# Fitting a minibinder to a YqgE/AlgH family protein

The surface covered by this binder is built largely from loops, with help from helices and strands, and it mixes acidic side chains with aromatic and aliphatic ones. It belongs to a YqgE/AlgH family protein from Flavobacteriales, and the sequence shown may be a single domain.

Target: MIYLKKGNLLISNYTLVNDLEFNRSVILLTRNDSEGSIGFVINKKSTYKICDLDNEYKDIEAKIYYGGPVSVDTIHFIHKKNSFVTGSEKITNKIYWGKDFNEIIKLIRQNKVEINDVKFFIGYSGWEHEQLERELDENSWLVLKKYNSNDIFKTQDELWKNKLISFGEKYKLWANSPENPNYN

Starting binder, 89 residues: MEYEKYLTPQERIAMGEALALIEAPEGIEVARRSGVITPAQKARLRQIVRILEAALRRLDRDTNPGDIQRDARRRARLMELIVRRLLGE

Computed backbone of the complex, before any changes:
């Protein structure tokens, strides 16, 4: 049984090739306890920026990522360690899960938080009690426990491919396949 | 949820219907990618957009909203944007 904890990355495996939500996804786990798990897909950009949400935010050009299909009317954010941000839950020594959207916007405007040190998501990915463990047993995810936090905040287009290949050369053919060309 | 008190019952229903459609395993976003969104689905989504636009116009009248009302606006606006994308707009 693979030991899971918050802060681990989940790399989608070939068994998810037909899962239009999670194929080629990299997920940051932010909660993993007896009630289940929560994570954000970190490598799927939306077409929206914070400035698209309201004229109030027209000065904030931060990109928004699709974190997952649950509660897509809700914006979440993660940020690097910063003493001005209040109420955040520590995920790792370098990654915090923020709570107060209005506060983080204010801090960015005040230059107390760098915009590139924050990542915004709409929605999240959720697993019920022991559901993620069953998906691991079905070989749906590879677990990456150590990584550079810059992979989270400065996500490159090839993140999924590069992380998948890091588990062995046997993944190289799959990693280089075209992404579902029949779906857009 | 505290933001819901800034939405009418009709608006809350529209938000919930949109969320349920998006959260379903195959999701309406998936159906749109395959090129199959039925006229009935499109009509329902357009009705949801109209309801959310009316909510946003009403919420925009307050020139000094508090944080909970701003949360309601963000949620309604985000849902409007997502549904419009499902409609291809």
């Amino acid at each position: 049984m693979i030991y899971l904890k918050k802060g681990n990355l989940l790399i989608s495996n070939y068994t998810l090739v037909n899962d239009l939500e999670f194929n080629r996804s990299v997920i940051l786990l932010t909660r993993n306890d007896s009630e289940g798990s929560i994570g954000f897909v970190i490598n799927k950009k939306s077409t929206y920026k914070i400035c698209d949400l309201d004229n109030e935010y027209k000065d904030i050009e931060a990109k928004i990522y699709y974190g997952g299909p649950v509660s897509v009317d809700t914006i979440h954010f993660i940020h690097k360690k910063n003493s001005f941000v209040t109420g955040s839950e520590k995920i790792t020594n370098k990654i915090y899960w923020g709570k107060d959207f209005n506060e983080i916007i204010k801090l960015i405007r005040q230059n107390k938080v760098e915009i590139n040190d924050v990542k915004f998501f709409i929605g999240y990915s959720g697993w019920e009690h022991e559901q993620l463990e069953r998906e691991l047993d079905e070989n749906s995810w590879l677990v990456l426990k150590k990584y550079n936090s810059n992979d989270i905040f400065k996500t490159q287009d090839e993140l999924w491919k590069n992380k998948l290949i890091s588990f062995g050369e046997k993944y190289k053919l799959w990693a280089n396949s075209p992404e579902n060309p029949n779906y857009n | 949820m505290e933001y819901e008190k800034y939405l009418t019952p009709q608006e809350r229903i529209a938000m919930g219907e949109a969320l349920a459609l998006i959260e379903a395993p195959e999701g309406i976003e998936v159906a749109r990618r395959s090129g199959v969104i039925t006229p009935a689905q499109k009509a329902r989504l357009r009705q949801i957009v109209r309801i959310l636009e009316a909510a946003l116009r009403r919420l925009d009248r307050d020139t000094n909203p508090g944080d909970i009302q701003r949360d309601a606006r963000r949620r309604a606006r985000l849902m409007e944007l997502i549904v419009r994308r499902l409609l291809g707009e």

Every structure and outcome here is a computed prediction, with no laboratory measurement behind it. Each trial alters the incumbent, meaning the best design so far, and is judged against it.

## The rim and the arginines of helix 5

Problem 1. Binder L21, in helix 2, makes no lasting target contact, and R85, in helix 5, grazes target T47 and Y48. How do L21I and R85Y together affect the starting design?

Solution. The variant probably outperforms it and becomes the incumbent. I21 still has no lasting contact and Y85 only brushes target Y48, but binder I28 now rests on target Y66, and binder D67 gains a backbone hydrogen bond with target N102. The benefit may be indirect, and neither substitution can claim it alone.

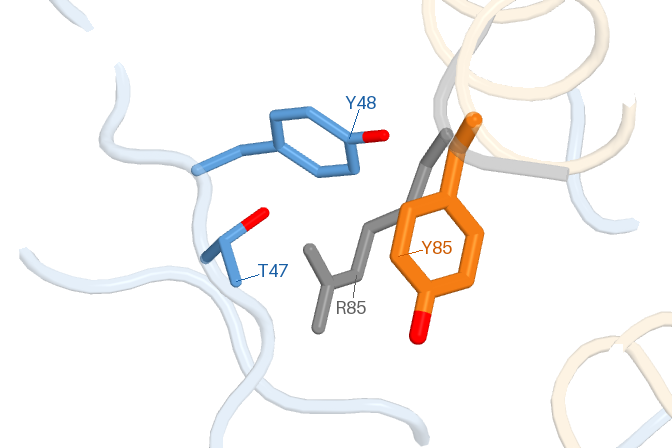
R85Y beside target T47 and Y48, with the old side chain gray, the new one orange and target residues blue. Dashes in these pictures mark polar contacts in a single prediction; the text follows the consensus of the predictions, so the two can differ.

Problem 2. In helix 5, binder R74 hydrogen-bonds to target Y57 and N102, while R77 lies against target L53. What is the predicted effect of R74V with R77Q on binding?

Solution. Negative, and strongly so. The variant finds no reliable placement on the target. Valine lacks arginine's reach and hydrogen-bonding group, and both substitutions remove positive charge near an acidic surface, but their shares of the loss cannot be separated.

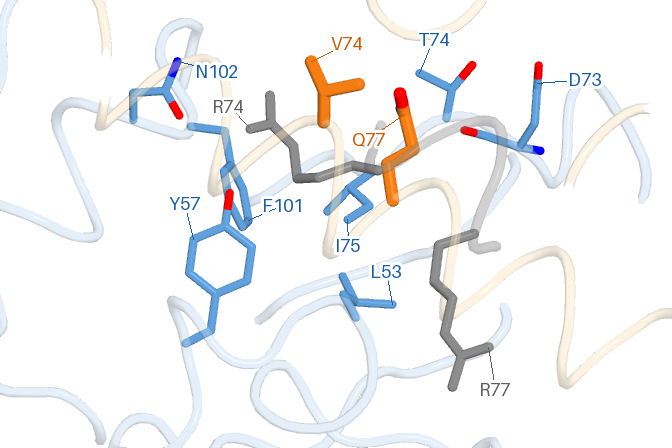
R74V and R77Q overlaid on the earlier design's pose, near target L53, Y57, F101 and N102.

Problem 3. Binder E26, in the loop before helix 3, skims target E21 and P69. What is the net effect of E26G?

Solution. A predicted net gain in binding, so this becomes the incumbent. G26 skims the same residues, while binder R73 now lies against target D54 and hydrogen-bonds to the backbone of target L53. Binder D60 no longer crowds the like-charged target D54. Glycine may ease repulsion from target E21 or let the loop bend more comfortably.

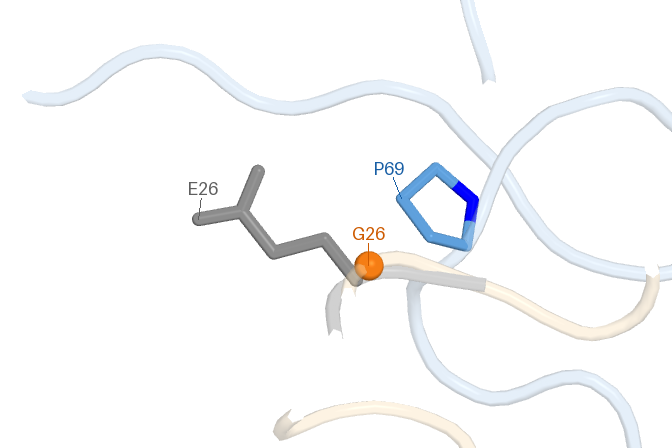
E26G beside target P69.

Problem 4. Binder E23, in helix 2, hydrogen-bonds to the backbone of target S71, and R75, in helix 5, leans on target D73 and T74. True or false: E23D with R75K would boost predicted affinity.

Solution. False; predicted affinity goes down. D23 merely grazes target P69, although K75 forms a salt bridge with target D73 and keeps a hydrogen bond to target T74. Binder R73 loses its new contacts, and D67 loses a hydrogen bond to target N102. Keeping the charges apparently does not make up for shorter side chains.

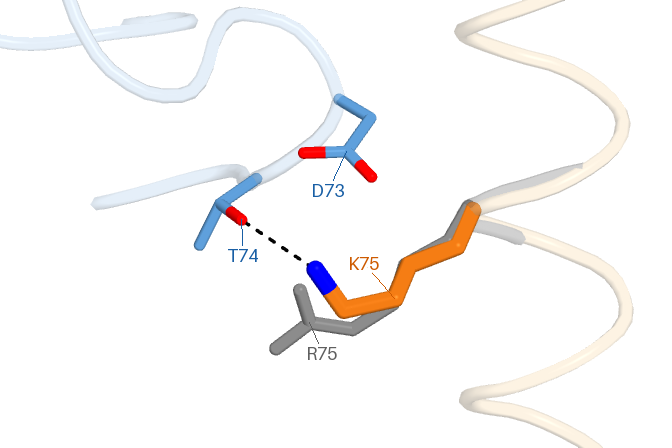
R75K with target D73 and T74.

## Outer positions and the central leucine

Problem 5. Binder K5, in helix 1, and T63, in a loop, have no lasting target contacts. Do K5R and T63P improve predicted binding?

Solution. No, the pair is roughly neutral and is not kept. Neither new residue engages the target. Binder E23 trades its bond to target S71 for packing against target P69 and V70, suggesting that this bond is replaceable.

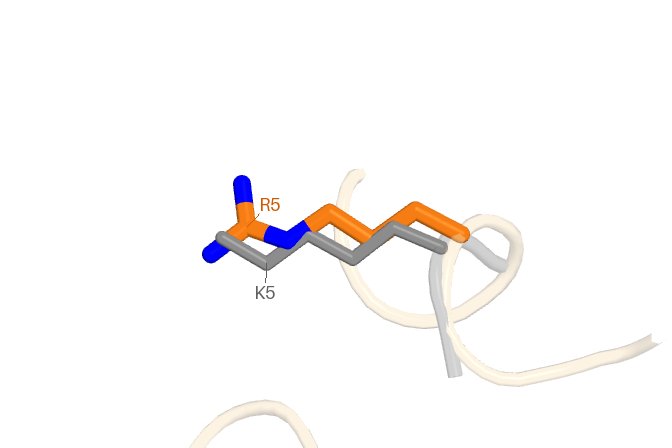
K5R, with no target residue near enough to draw.

Problem 6. Binder Q10, in helix 2, also stays clear of the target. Evaluate Q10E: better binder, worse binder, or equivalent?

Solution. Equivalent, by prediction, so the incumbent stays. E10 is probably too far from the target for its charge to matter.

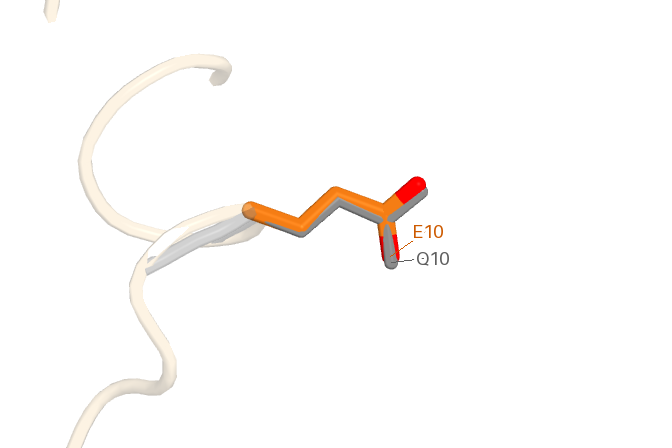
Q10E, with no target residue in range.

Problem 7. Binder E29, in helix 3, hydrogen-bonds to target Y66, and L78, in helix 5, nestles among target L53, D73, I75 and I122. How do E29D and L78Y affect the incumbent?

Solution. The variant probably underperforms it by a wide margin, and no dependable complex emerges. Tyrosine may be too large and polar for the mostly hydrophobic site, and aspartate may fall short of target Y66. Either could be responsible.

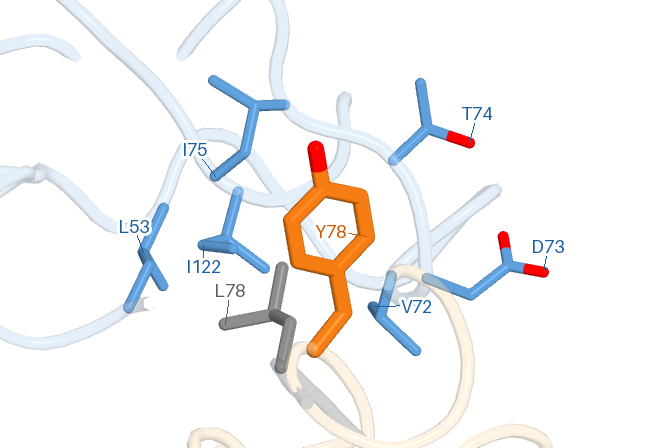
L78Y among target L53, D73, I75 and I122.

Problem 8. Like K5, binder R61 in helix 4 makes no lasting target contact. What is the predicted effect of K5R with R61A?

Solution. Neutral, and the pair is set aside. Both positions remain out of contact, and binder E23 again swaps its bond to target S71 for packing on target V70. Positive charge at position 61 seems dispensable.

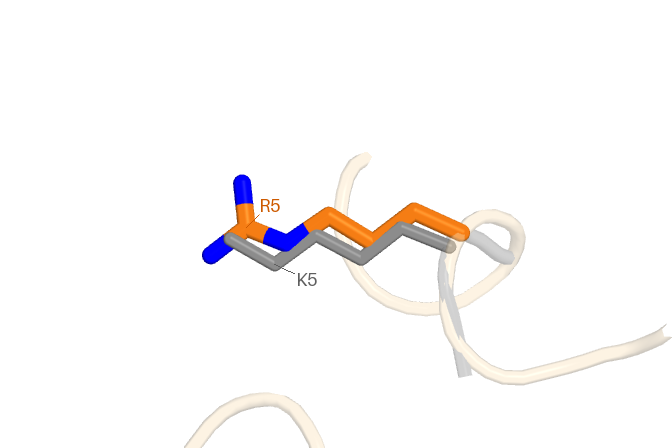
K5R, with no target residue close enough to show.

## Along helix 5 and at the loop

Problem 9. Binder D67 hydrogen-bonds to target N102 but sits near the like-charged target D100. What is the net effect of D67F?

Solution. A large predicted loss in binding. F67 still touches target N102 but cannot hydrogen-bond through its side chain. That bond, or simply a small polar residue here, appears to be worth more than relief from repulsion.

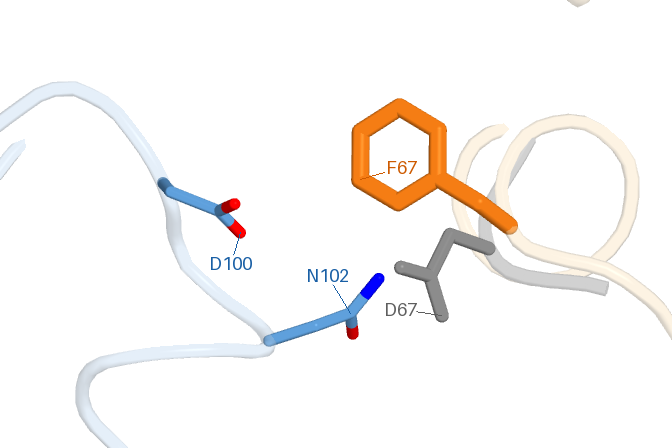
D67F beside target D100 and N102.

Problem 10. Binder G26 skims target E21 and P69. R74 now lies against target L53, I75 and F101 and still bonds to target Y57 and N102. True or false: G26E with R74E would raise predicted affinity.

Solution. False; predicted affinity falls sharply, and the binder has no convincing position. G26E undoes an earlier gain, while R74E puts a shorter, negative side chain near an acidic surface. Both plausibly contribute.

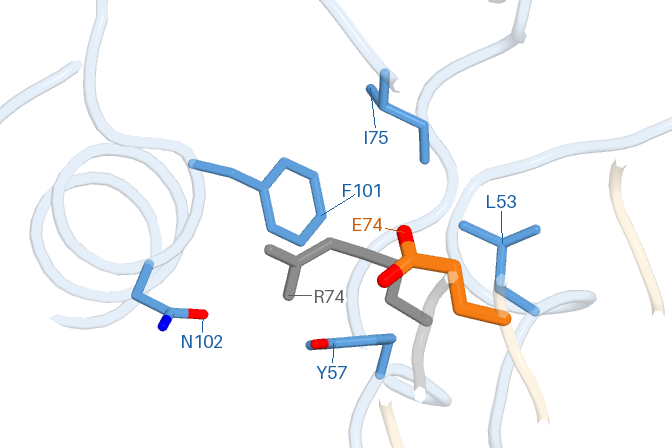
R74E among target L53, Y57, I75, F101 and N102.

Problem 11. Binder R77 hydrogen-bonds to the backbone of target D52 and rests on target L53. Does R77W improve predicted binding?

Solution. No, it makes predicted binding much worse. W77 touches both residues but loses the hydrogen bond. The bonds from binder R74 to target N102 and from binder L81 to target Y48 also disappear, so the rigid ring may unsettle the helix's fit.

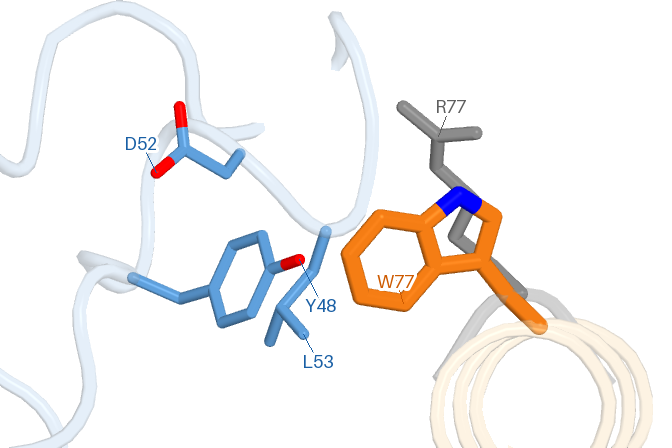
R77W with target Y48, D52 and L53.

Problem 12. Binder G26 lies near target E21 and P69, and Y85 brushes target Y48 and Y66. Evaluate G26E with Y85R: better, worse, or equivalent?

Solution. A far worse binder, by prediction. R85 gains a hydrogen bond to target T47, but E26 returns beside target E21, and binder R73 and R77 lose their bonds to the target backbone. Undoing these earlier substitutions together suggests that lightly touching positions can influence how the whole helix sits.

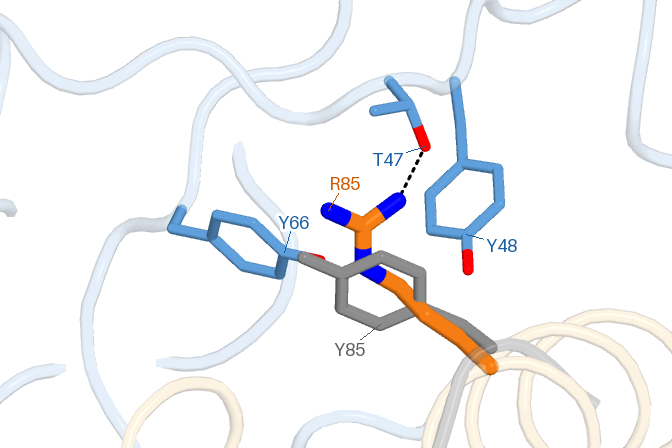
Y85R near target T47, Y48 and Y66.

Problem 13. Binder R70 forms a salt bridge with target E56. How does R70Y compare with the incumbent?

Solution. It probably underperforms. Y70 lies against target E56 and hydrogen-bonds to it, but binder R73 and R77 lose their bonds to the target backbone, and binder D60 again nears target D54. A neutral hydrogen bond seems a poor replacement for charge pairing here.

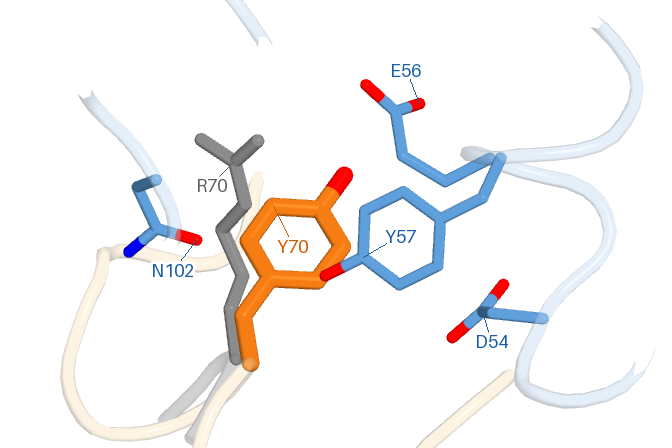
R70Y near target D54, E56, Y57 and N102.

Problem 14. Binder R74 reaches target Y57, F101 and N102, while L81 rests on target Y48 and shares a backbone hydrogen bond with it. What is the predicted effect of R74E with L81A?

Solution. Negative, by a large margin, with no trustworthy placement. Charge reversal would disrupt the arginine's network, and alanine offers target Y48 little surface. Every replacement of R74 fares badly, though always alongside another substitution.

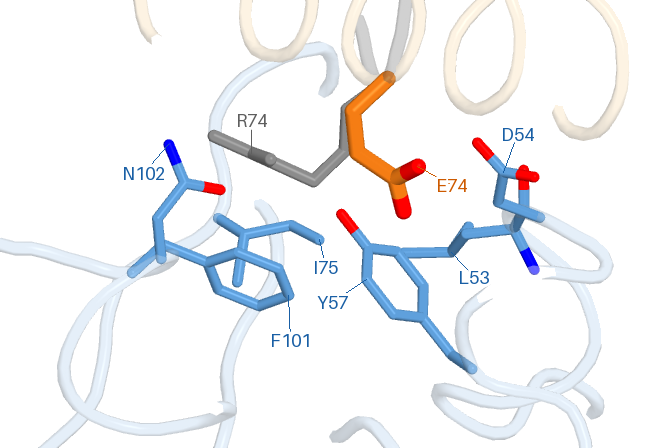
R74E overlaid on the earlier design's pose, near target L53, Y57, F101 and N102.

## Helices 2 and 3 and their surroundings

Problem 15. Binder M15, in helix 2, lies against target D73, and E29 hydrogen-bonds to target Y66. What is the net effect of M15Q with E29Q?

Solution. A large predicted loss in binding. Q15 gains a hydrogen bond to target D73, but Q29 leaves target Y66 for target L20 and E21, and binder R73 loses its backbone bond and packing. Losing the Y66 contact may matter, although M15Q cannot be cleared.

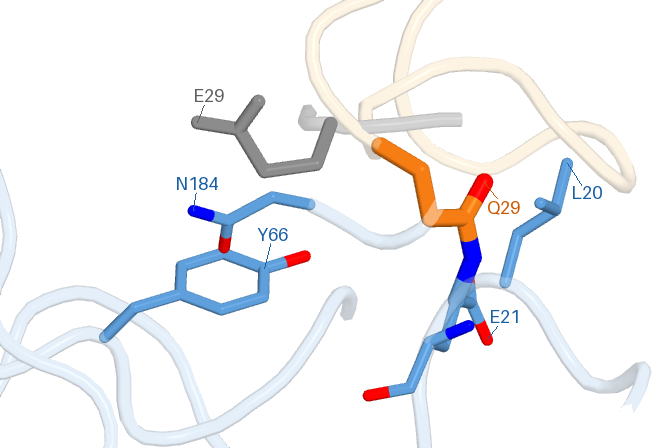
E29Q with target L20, E21, Y66 and N184.

Problem 16. Binder G26 skims target E21 and P69, and L81 rests on target Y48. True or false: G26E with L81A would boost predicted affinity.

Solution. False; predicted affinity drops steeply, and the model cannot place the binder reliably. Alanine probably gives up useful packing, but restoring E26 is expected to hurt anyway, so the cost of L81A alone is unknown.

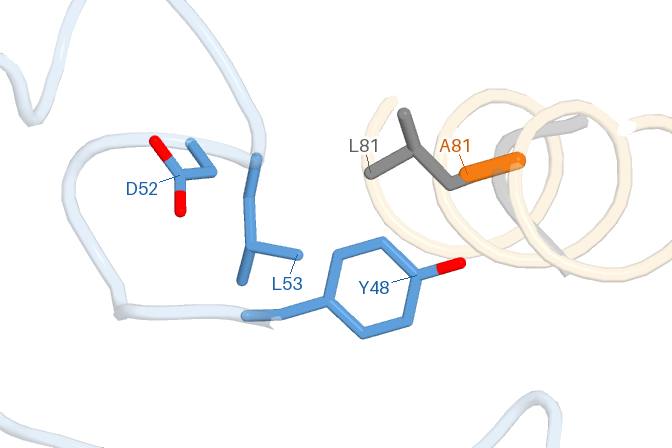
L81A near target Y48, D52 and L53.

Problem 17. Binder L19, in helix 2, lies against target S71 and D73. Does L19F improve predicted binding?

Solution. No, predicted binding is much worse. F19 keeps those contacts and adds target V72, while binder R75 gains a salt bridge with target D73. These contacts do not explain the loss, though a rigid ring may fit this polar loop poorly.

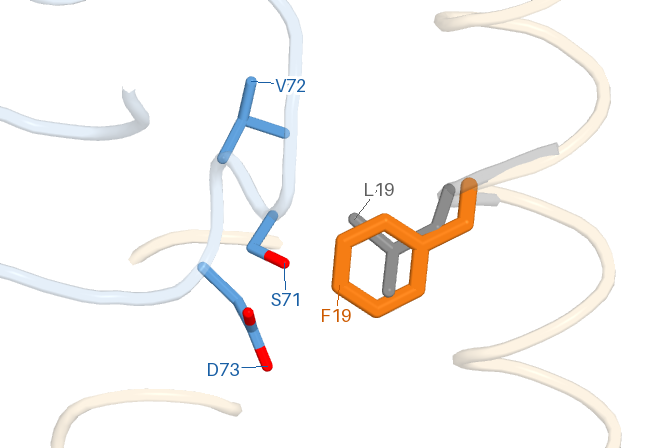
L19F against target S71, V72 and D73.

Problem 18. Binder L19 again starts against target S71 and D73. Evaluate L19K: better, worse, or equivalent?

Solution. Predicted to be equivalent, so the incumbent stays. K19 forms a salt bridge with target D73 and binder E23 gains contacts with target V70 and V72, but binder R75 stops leaning on target D73. Flexible lysine seems to fit where phenylalanine does not, with gains and losses perhaps cancelling.

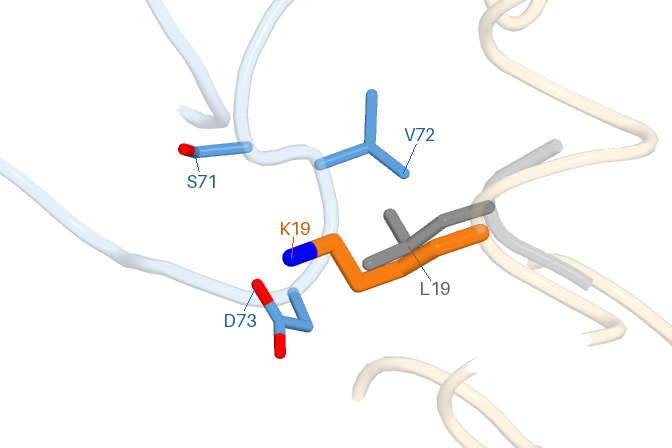
L19K against target S71, V72 and D73.

## The whole interface

The best design comes from trial 3 and carries L21I, E26G and R85Y. It is predicted to bind far better than the start, with a confidently modelled interface.

Final binder: MEYEKYLTPQERIAMGEALAIIEAPGGIEVARRSGVITPAQKARLRQIVRILEAALRRLDRDTNPGDIQRDARRRARLMELIVRYLLGE

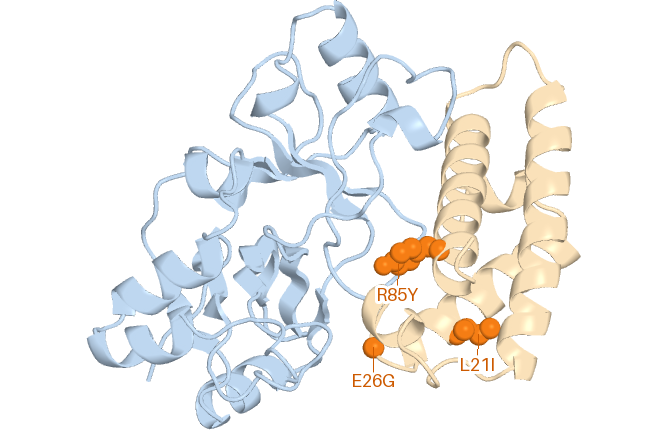
The final complex, with the target pale blue, the binder pale orange and the changed side chains as orange spheres.

The predictions favor a helix 5 that sets arginines against the target's acidic and polar groups. Binder R70 pairs with target E56, R73 with D54, R74 with Y57 and N102, R75 with T74, and R77 with the backbone of D52. Binder D67 supplies a small polar partner for target N102. Leucine appears to suit binder position 78, among target L53, I75 and I122, and position 81, against target Y48, although neither was changed alone.

Beside this helix, the predictions favor glycine at binder position 26, leucine or lysine at 19 and, less certainly, glutamate at 29 facing target Y66. I21 and Y85 are supported as a pair, while binder positions 5, 10, 61 and 63 tolerate the changes tried.

They disfavor aromatic rings at binder positions 19, 67, 70 and 77, glutamate at 26, and variants that replace R74. On this target, a new contact is no assurance of better predicted binding, especially when the arginines of helix 5 lose their hydrogen bonds.